Scientist: A lone tyrosine sits beside three phenylalanines at this site on SirA, the sporulation inhibitor of replication protein from a Mollicutes bacterium.

The target sequence is: MRVYYVFVVNDFFASFYNSKPSSLYKIFEQIYNLNKNDIVLGYRIFEQIAIPFNKTNVNEYIYNRHCMELSYSRNVNVHTIKNLYFDEISKLTVYNSHIKIKTNINYPTFIDSLRNFEKNIFVCDFINKDYFWLDKIKKETLV

The starting minibinder is: MSVKKLKNLLEALKEILEDMEMVIKAEEKRRKENKEEGEEDKKKFEKLIKIYKNIKEIAKEIEKEIEELEKQ

Here is the predicted structure of the unmutated complex.
Amino acid sequence: MRVYYVFVVNDFFASFYNSKPSSLYKIFEQIYNLNKNDIVLGYRIFEQIAIPFNKTNVNEYIYNRHCMELSYSRNVNVHTIKNLYFDEISKLTVYNSHIKIKTNINYPTFIDSLRNFEKNIFVCDFINKDYFWLDKIKKETLV
Amino acid sequence: MSVKKLKNLLEALKEILEDMEMVIKAEEKRRKENKEEGEEDKKKFEKLIKIYKNIKEIAKEIEKEIEELEKQ
């Protein structure tokens, strides 16, 4: 089970840290690790670095991209892919500050779907300490 | 309340502030040498300065909170 956190980073931080993603990951990781009492502090820092999602726009983009697929379903801000052929079970939830993707595979379909939604998308897996700019992941031959 | 978590956050913020200071200084030098600039570029630089000041203020607040926690 993997959990991806997806952010849109503002132009300054995206441009400056394009070749240095570890520095950007570090700050998102420290915000993620804050105690409940410091959530407001974390959000104040986050607002300086990232751009909030328009939930309506994101939800419609995902829906329109996947709505004809039999493996896909949606409940408000929650999107699900259950694809038995590729053995994928993924759940995407849209929040104001981020998108959260729970999945049983590496690099689930939803990660690829977000590639054209917005520029400067940064993805974090805080449990495995993995991170990347979405536009820098090459589409290798898919299985 | 973990003072360690606040110290780790502060360290990360200070690294970001140092990077921003470098960019701001370079841009200030460029503006002095090139007096022609678009309105959109001017607004981008002013926004960068505002973000820098906001992050710096937050870092100072964290420093004070760490000091208060360590007095206990």

Colleague: Two binder helices lie against that site. Every structure and outcome here is a prediction, with no measured affinity behind it.

Scientist: The binder's first residue rests against SirA's N37. What does M1S do?

Colleague: It is predicted to improve binding greatly, giving us a new working design. Serine makes no lasting target contact, so the contacts don't explain the gain.

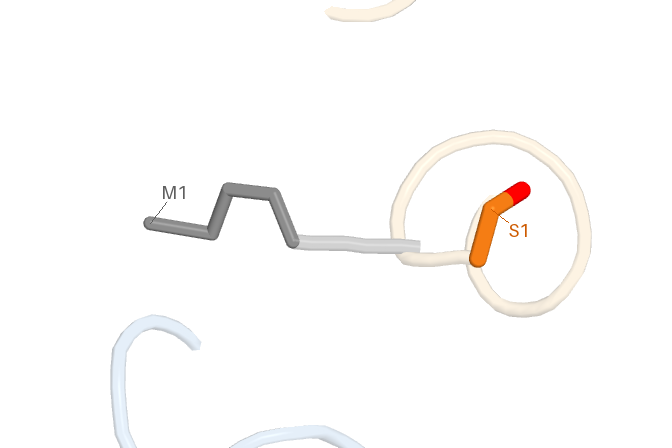
M1S, with the old binder overlaid on the new pose, has no target residue near enough to draw in these close-up colours: old side chain gray, new orange, target blue. The close-ups each come from a single predicted structure, whose polar contacts are dashed; a bond that most other predictions lack is treated as absent in the text.

Scientist: And L9T+N54Y? In the first helix, L9 nestles against SirA's Q30, L34 and I45; in the second, N54 hydrogen-bonds to its Q48.

Colleague: The pair is predicted to impair binding severely. T9 only grazes those partners, while Y54 leans on Q48 and hydrogen-bonds to SirA's R44. Threonine may be too small and polar here, though either mutation could be responsible.

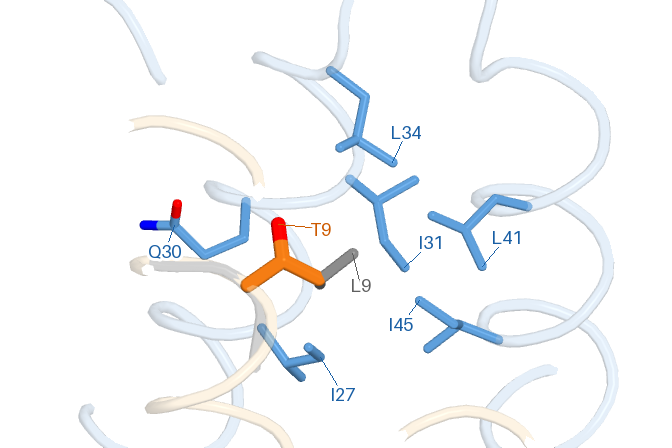
L9T among target I27, Q30, I31, L34, L41 and I45.

Scientist: E11 just brushes the target's K26. What about E11D?

Colleague: Predicted binding stays about the same. The shorter aspartate has no regular partner, but there was probably little to lose.

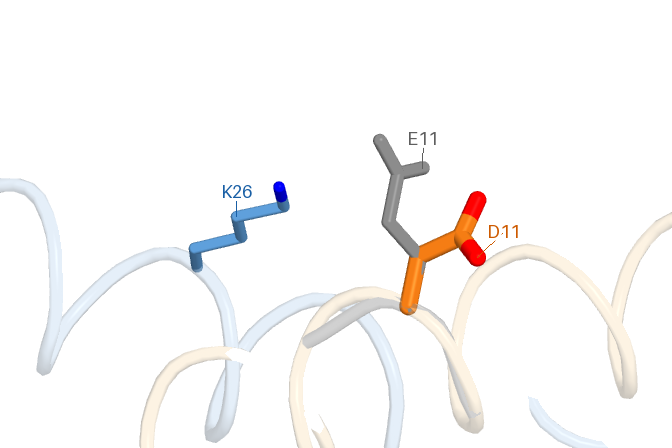
E11D near target K26.

Scientist: L9I+D19N revisits that leucine and changes D19, which lies against SirA's F16 and Y17 and hydrogen-bonds to the tyrosine.

Colleague: Together they are predicted to impair binding sharply. I9 loses the target's L34, N19 loses Y17, and the binder's A12 and L13 lose contacts too. Altered branching or the missing charge may unseat the helix.

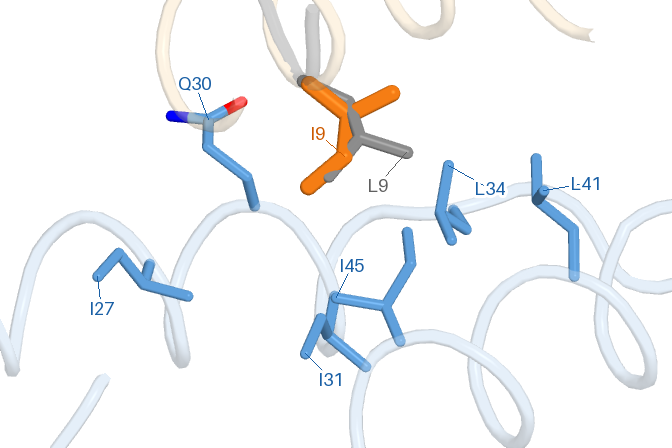
L9I among target I27, Q30, I31, L34, L41 and I45.

Scientist: How does K5I+L13N fare? K5 hydrogen-bonds to SirA's N35 and the backbone of N33, and L13 meets its I27 and I45.

Colleague: This design is predicted to impair binding. I5 touches the target's L34 but cannot form those hydrogen bonds, and polar N13 hardly reaches either isoleucine. Both losses could contribute.

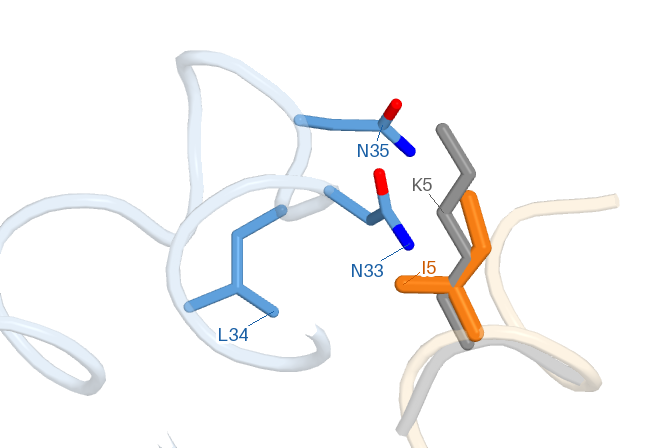
K5I beside target N33, L34 and N35.

Scientist: In the second helix, I58 sits against the target's R44 and I45. What happens with I58Y?

Colleague: Little change in binding is predicted. The ring also reaches SirA's L41 and Q48, so there seems to be room, but no reward for filling it.

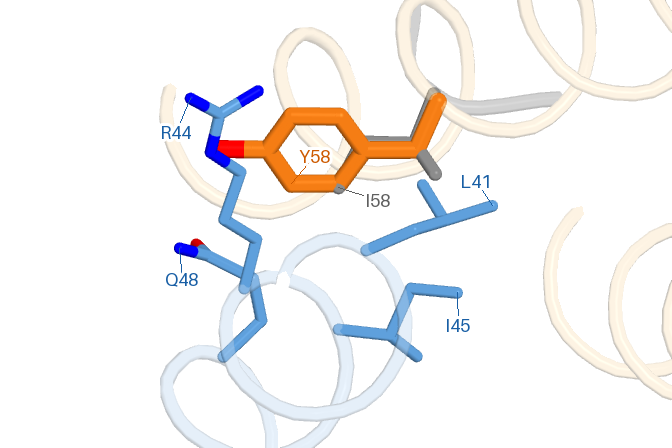
I58Y with target L41, R44, I45 and Q48.

Scientist: And L9W alone, replacing the leucine that meets SirA's Q30, L34 and I45?

Colleague: It is predicted to impair binding heavily. The complex cannot be placed reliably, so its contacts are unknown. Tryptophan is probably too bulky; with the threonine and isoleucine designs, this suggests a space suited to leucine's shape.

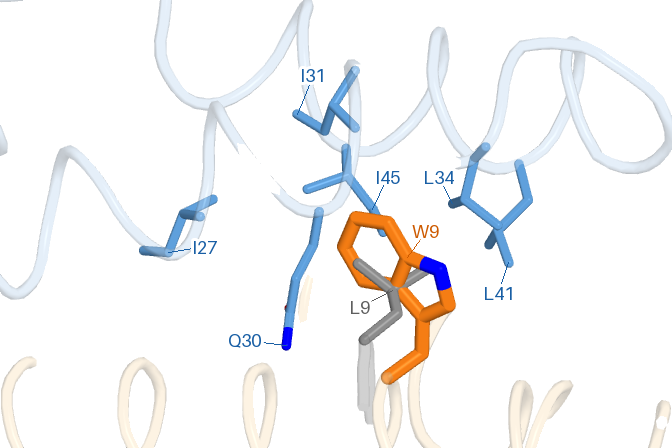
L9W with target I27, Q30, I31, L34, L41 and I45.

Scientist: M20 touches the target's F12 and F13. How about M20F?

Colleague: Binding is expected to remain much as it was. F20 adds SirA's F16, but the binder's M22 loses that ring and V23 loses F12. The gains and losses may cancel.

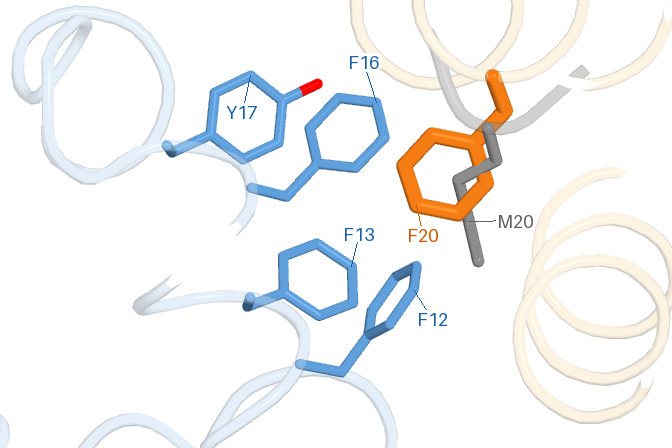
M20F beside target F12, F13, F16 and Y17.

Scientist: L6 only skims SirA's L34, D38 and L41. What comes of L6R?

Colleague: No real shift in predicted binding. Arginine forms a salt bridge with D38, but such pairs compete with water and may add little.

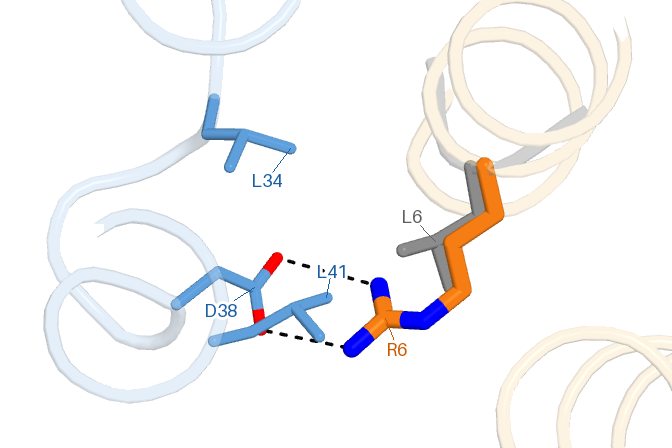
L6R near target L34, D38 and L41.

Scientist: E28Q+I58V changes a glutamate with no regular target partner and the isoleucine against SirA's R44 and I45.

Colleague: Predicted binding holds about level. Q28 remains unengaged and V58 keeps both partners, though the binder's I62 slips off SirA's L41. Position 58 appears tolerant of size.

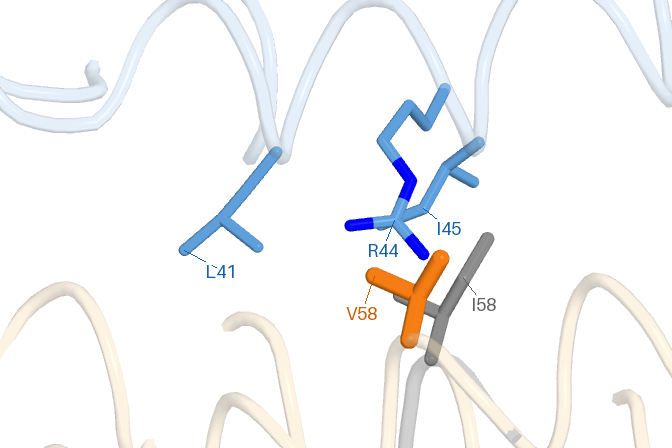
I58V with target L41, R44 and I45.

Scientist: What about E15Q+D19W? E15 has a salt bridge to the target's K26, and D19 engages its F16 and Y17.

Colleague: The combination is predicted to impair binding greatly. The salt bridge disappears, and W19 trades the Y17 hydrogen bond for contact with SirA's F12, F13 and F16. Both replacements of D19 lose that bond, suggesting it matters, though neither comes alone.

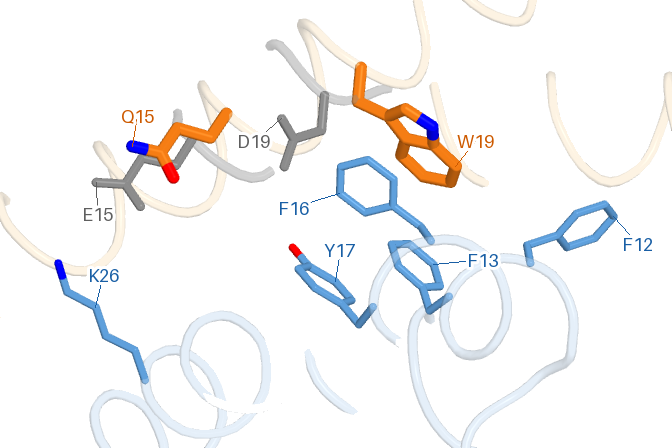
E15Q+D19W with target F12, F13, F16, Y17 and K26.

Scientist: L13V+I55A shrinks the leucine against SirA's I27 and I45 and the isoleucine against its Q48.

Colleague: That leaves predicted binding roughly unchanged. V13 retains I45, which A55 merely grazes. Neither position seems to need its full bulk.

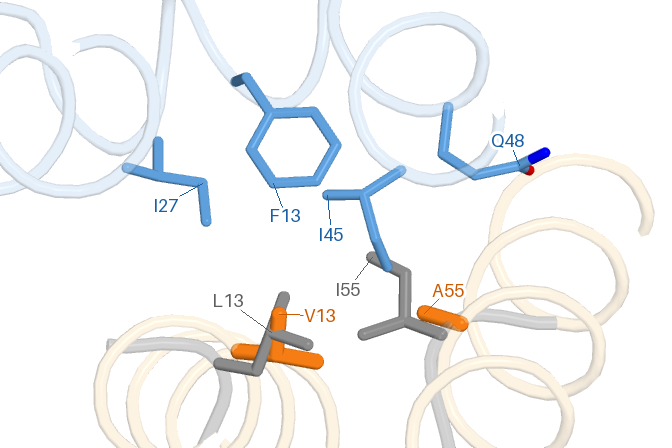
L13V+I55A with target F13, I27, I45 and Q48.

Scientist: And L6H+L13T? L6 lightly touches the target's L34, D38 and L41, while L13 meets its two isoleucines.

Colleague: The prediction is for similar binding. H6 rests against D38, and T13 hardly touches I27 or I45. That tolerance hints that the earlier K5I+L13N penalty comes from losing K5, although asparagine may differ from threonine.

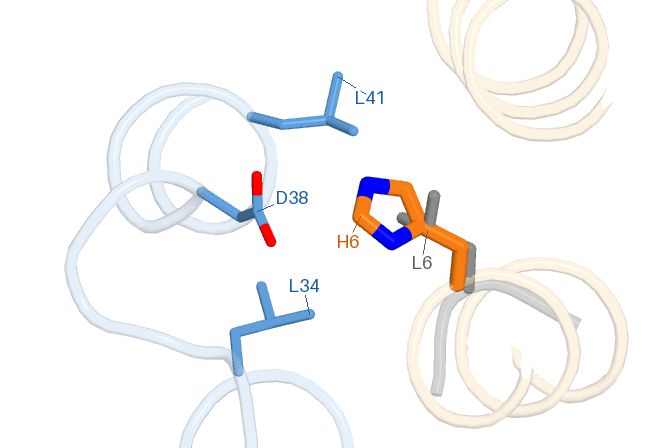
L6H near target L34, D38 and L41.

Scientist: N8 brushes SirA's Q30, and I62 in the second helix lies against its L41. What does N8E+I62S do?

Colleague: It is predicted to impair binding drastically. E8 still brushes Q30, while S62 nearly loses L41. Lost hydrophobic cover is plausible, but the E28Q+I58V design sheds that contact without penalty, so the added charge or a less stable binder may matter.

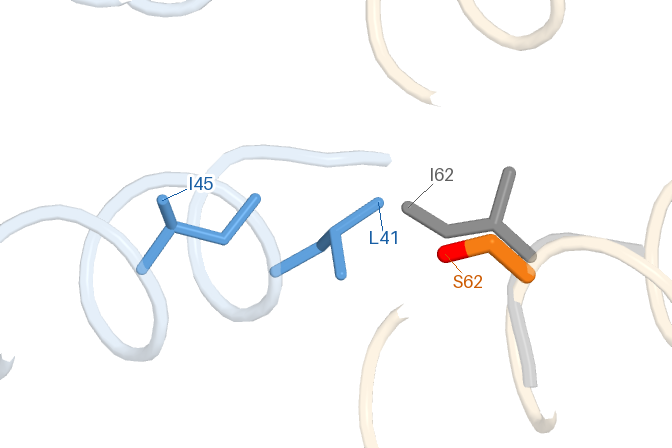
I62S beside target L41 and I45.

Scientist: L6M+E11R changes two light contacts: L6 with the target's L34, D38 and L41, and E11 with its K26.

Colleague: These mutations are predicted to impair binding. M6 settles against D38 and L41, and R11 finds no lasting partner. A positive charge near K26 may be unfavorable, though methionine could share the cost.

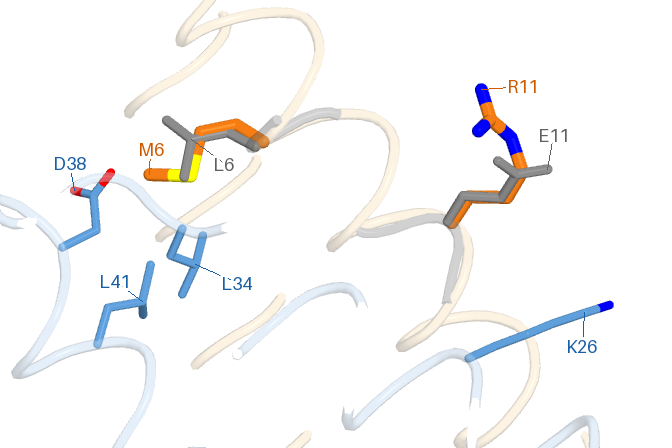
L6M+E11R with target K26, L34, D38 and L41.

Scientist: How about S2R+I55L? Near the start of the first helix, S2 grazes SirA's N35 and D38; I55 meets its Q48.

Colleague: The pair is predicted to improve binding and becomes the working design. R2 lies along N35 and forms a salt bridge with D38, while L55 keeps Q48 and adds the target's I45. Charge pairing, a closer hydrophobic fit or both could explain it.

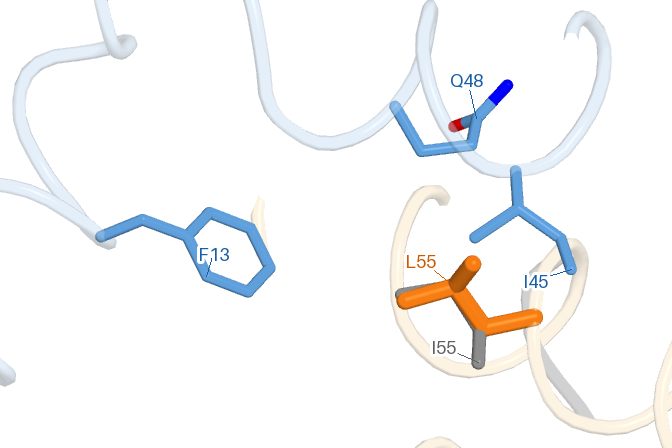
I55L with target F13, I45 and Q48.

Scientist: Which design is best overall?

Colleague: The one carrying M1S+S2R+I55L. It is predicted to bind far better than the start, with a confidently modelled interface.

Its sequence is: SRVKKLKNLLEALKEILEDMEMVIKAEEKRRKENKEEGEEDKKKFEKLIKIYKNLKEIAKEIEKEIEELEKQ

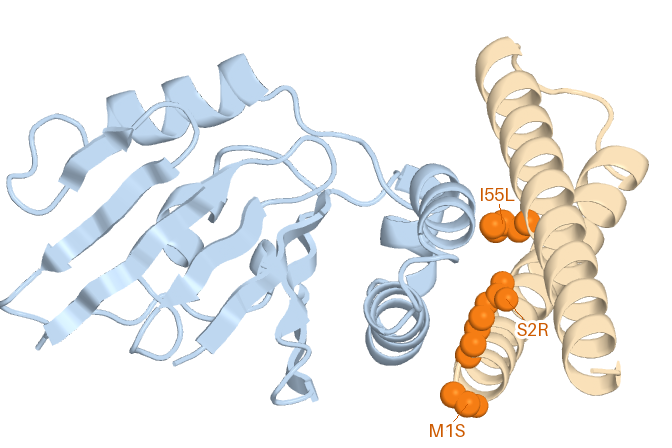
The final complex shows the target in pale blue, the binder in pale orange and the side chains changed from the start as orange spheres.

Scientist: So what does this target want from a binder?

Colleague: The predictions favor leucine at binder position 9, against SirA's Q30, L34 and I45. Hydrophobic I16, M20, V23, L48 and I51 cover the target's phenylalanines, although most are never varied.

Polar partners seem to matter too, on evidence from paired mutations: K5 for SirA's N33 and N35, E15 for its K26, and D19 for its Y17. In the final model, D19 also pairs with the target's K20, and E11 with K26. Serine is favored over methionine at position 1, and arginine at 2 together with leucine at 55.

Binder positions 6, 13, 20 and 58 accept some variety, but extra contacts there bring no predicted gain. The predictions argue against tryptophan at 9 and, less certainly, against threonine or isoleucine there, removing those polar partners, arginine at 11, or combining glutamate at 8 with serine at 62.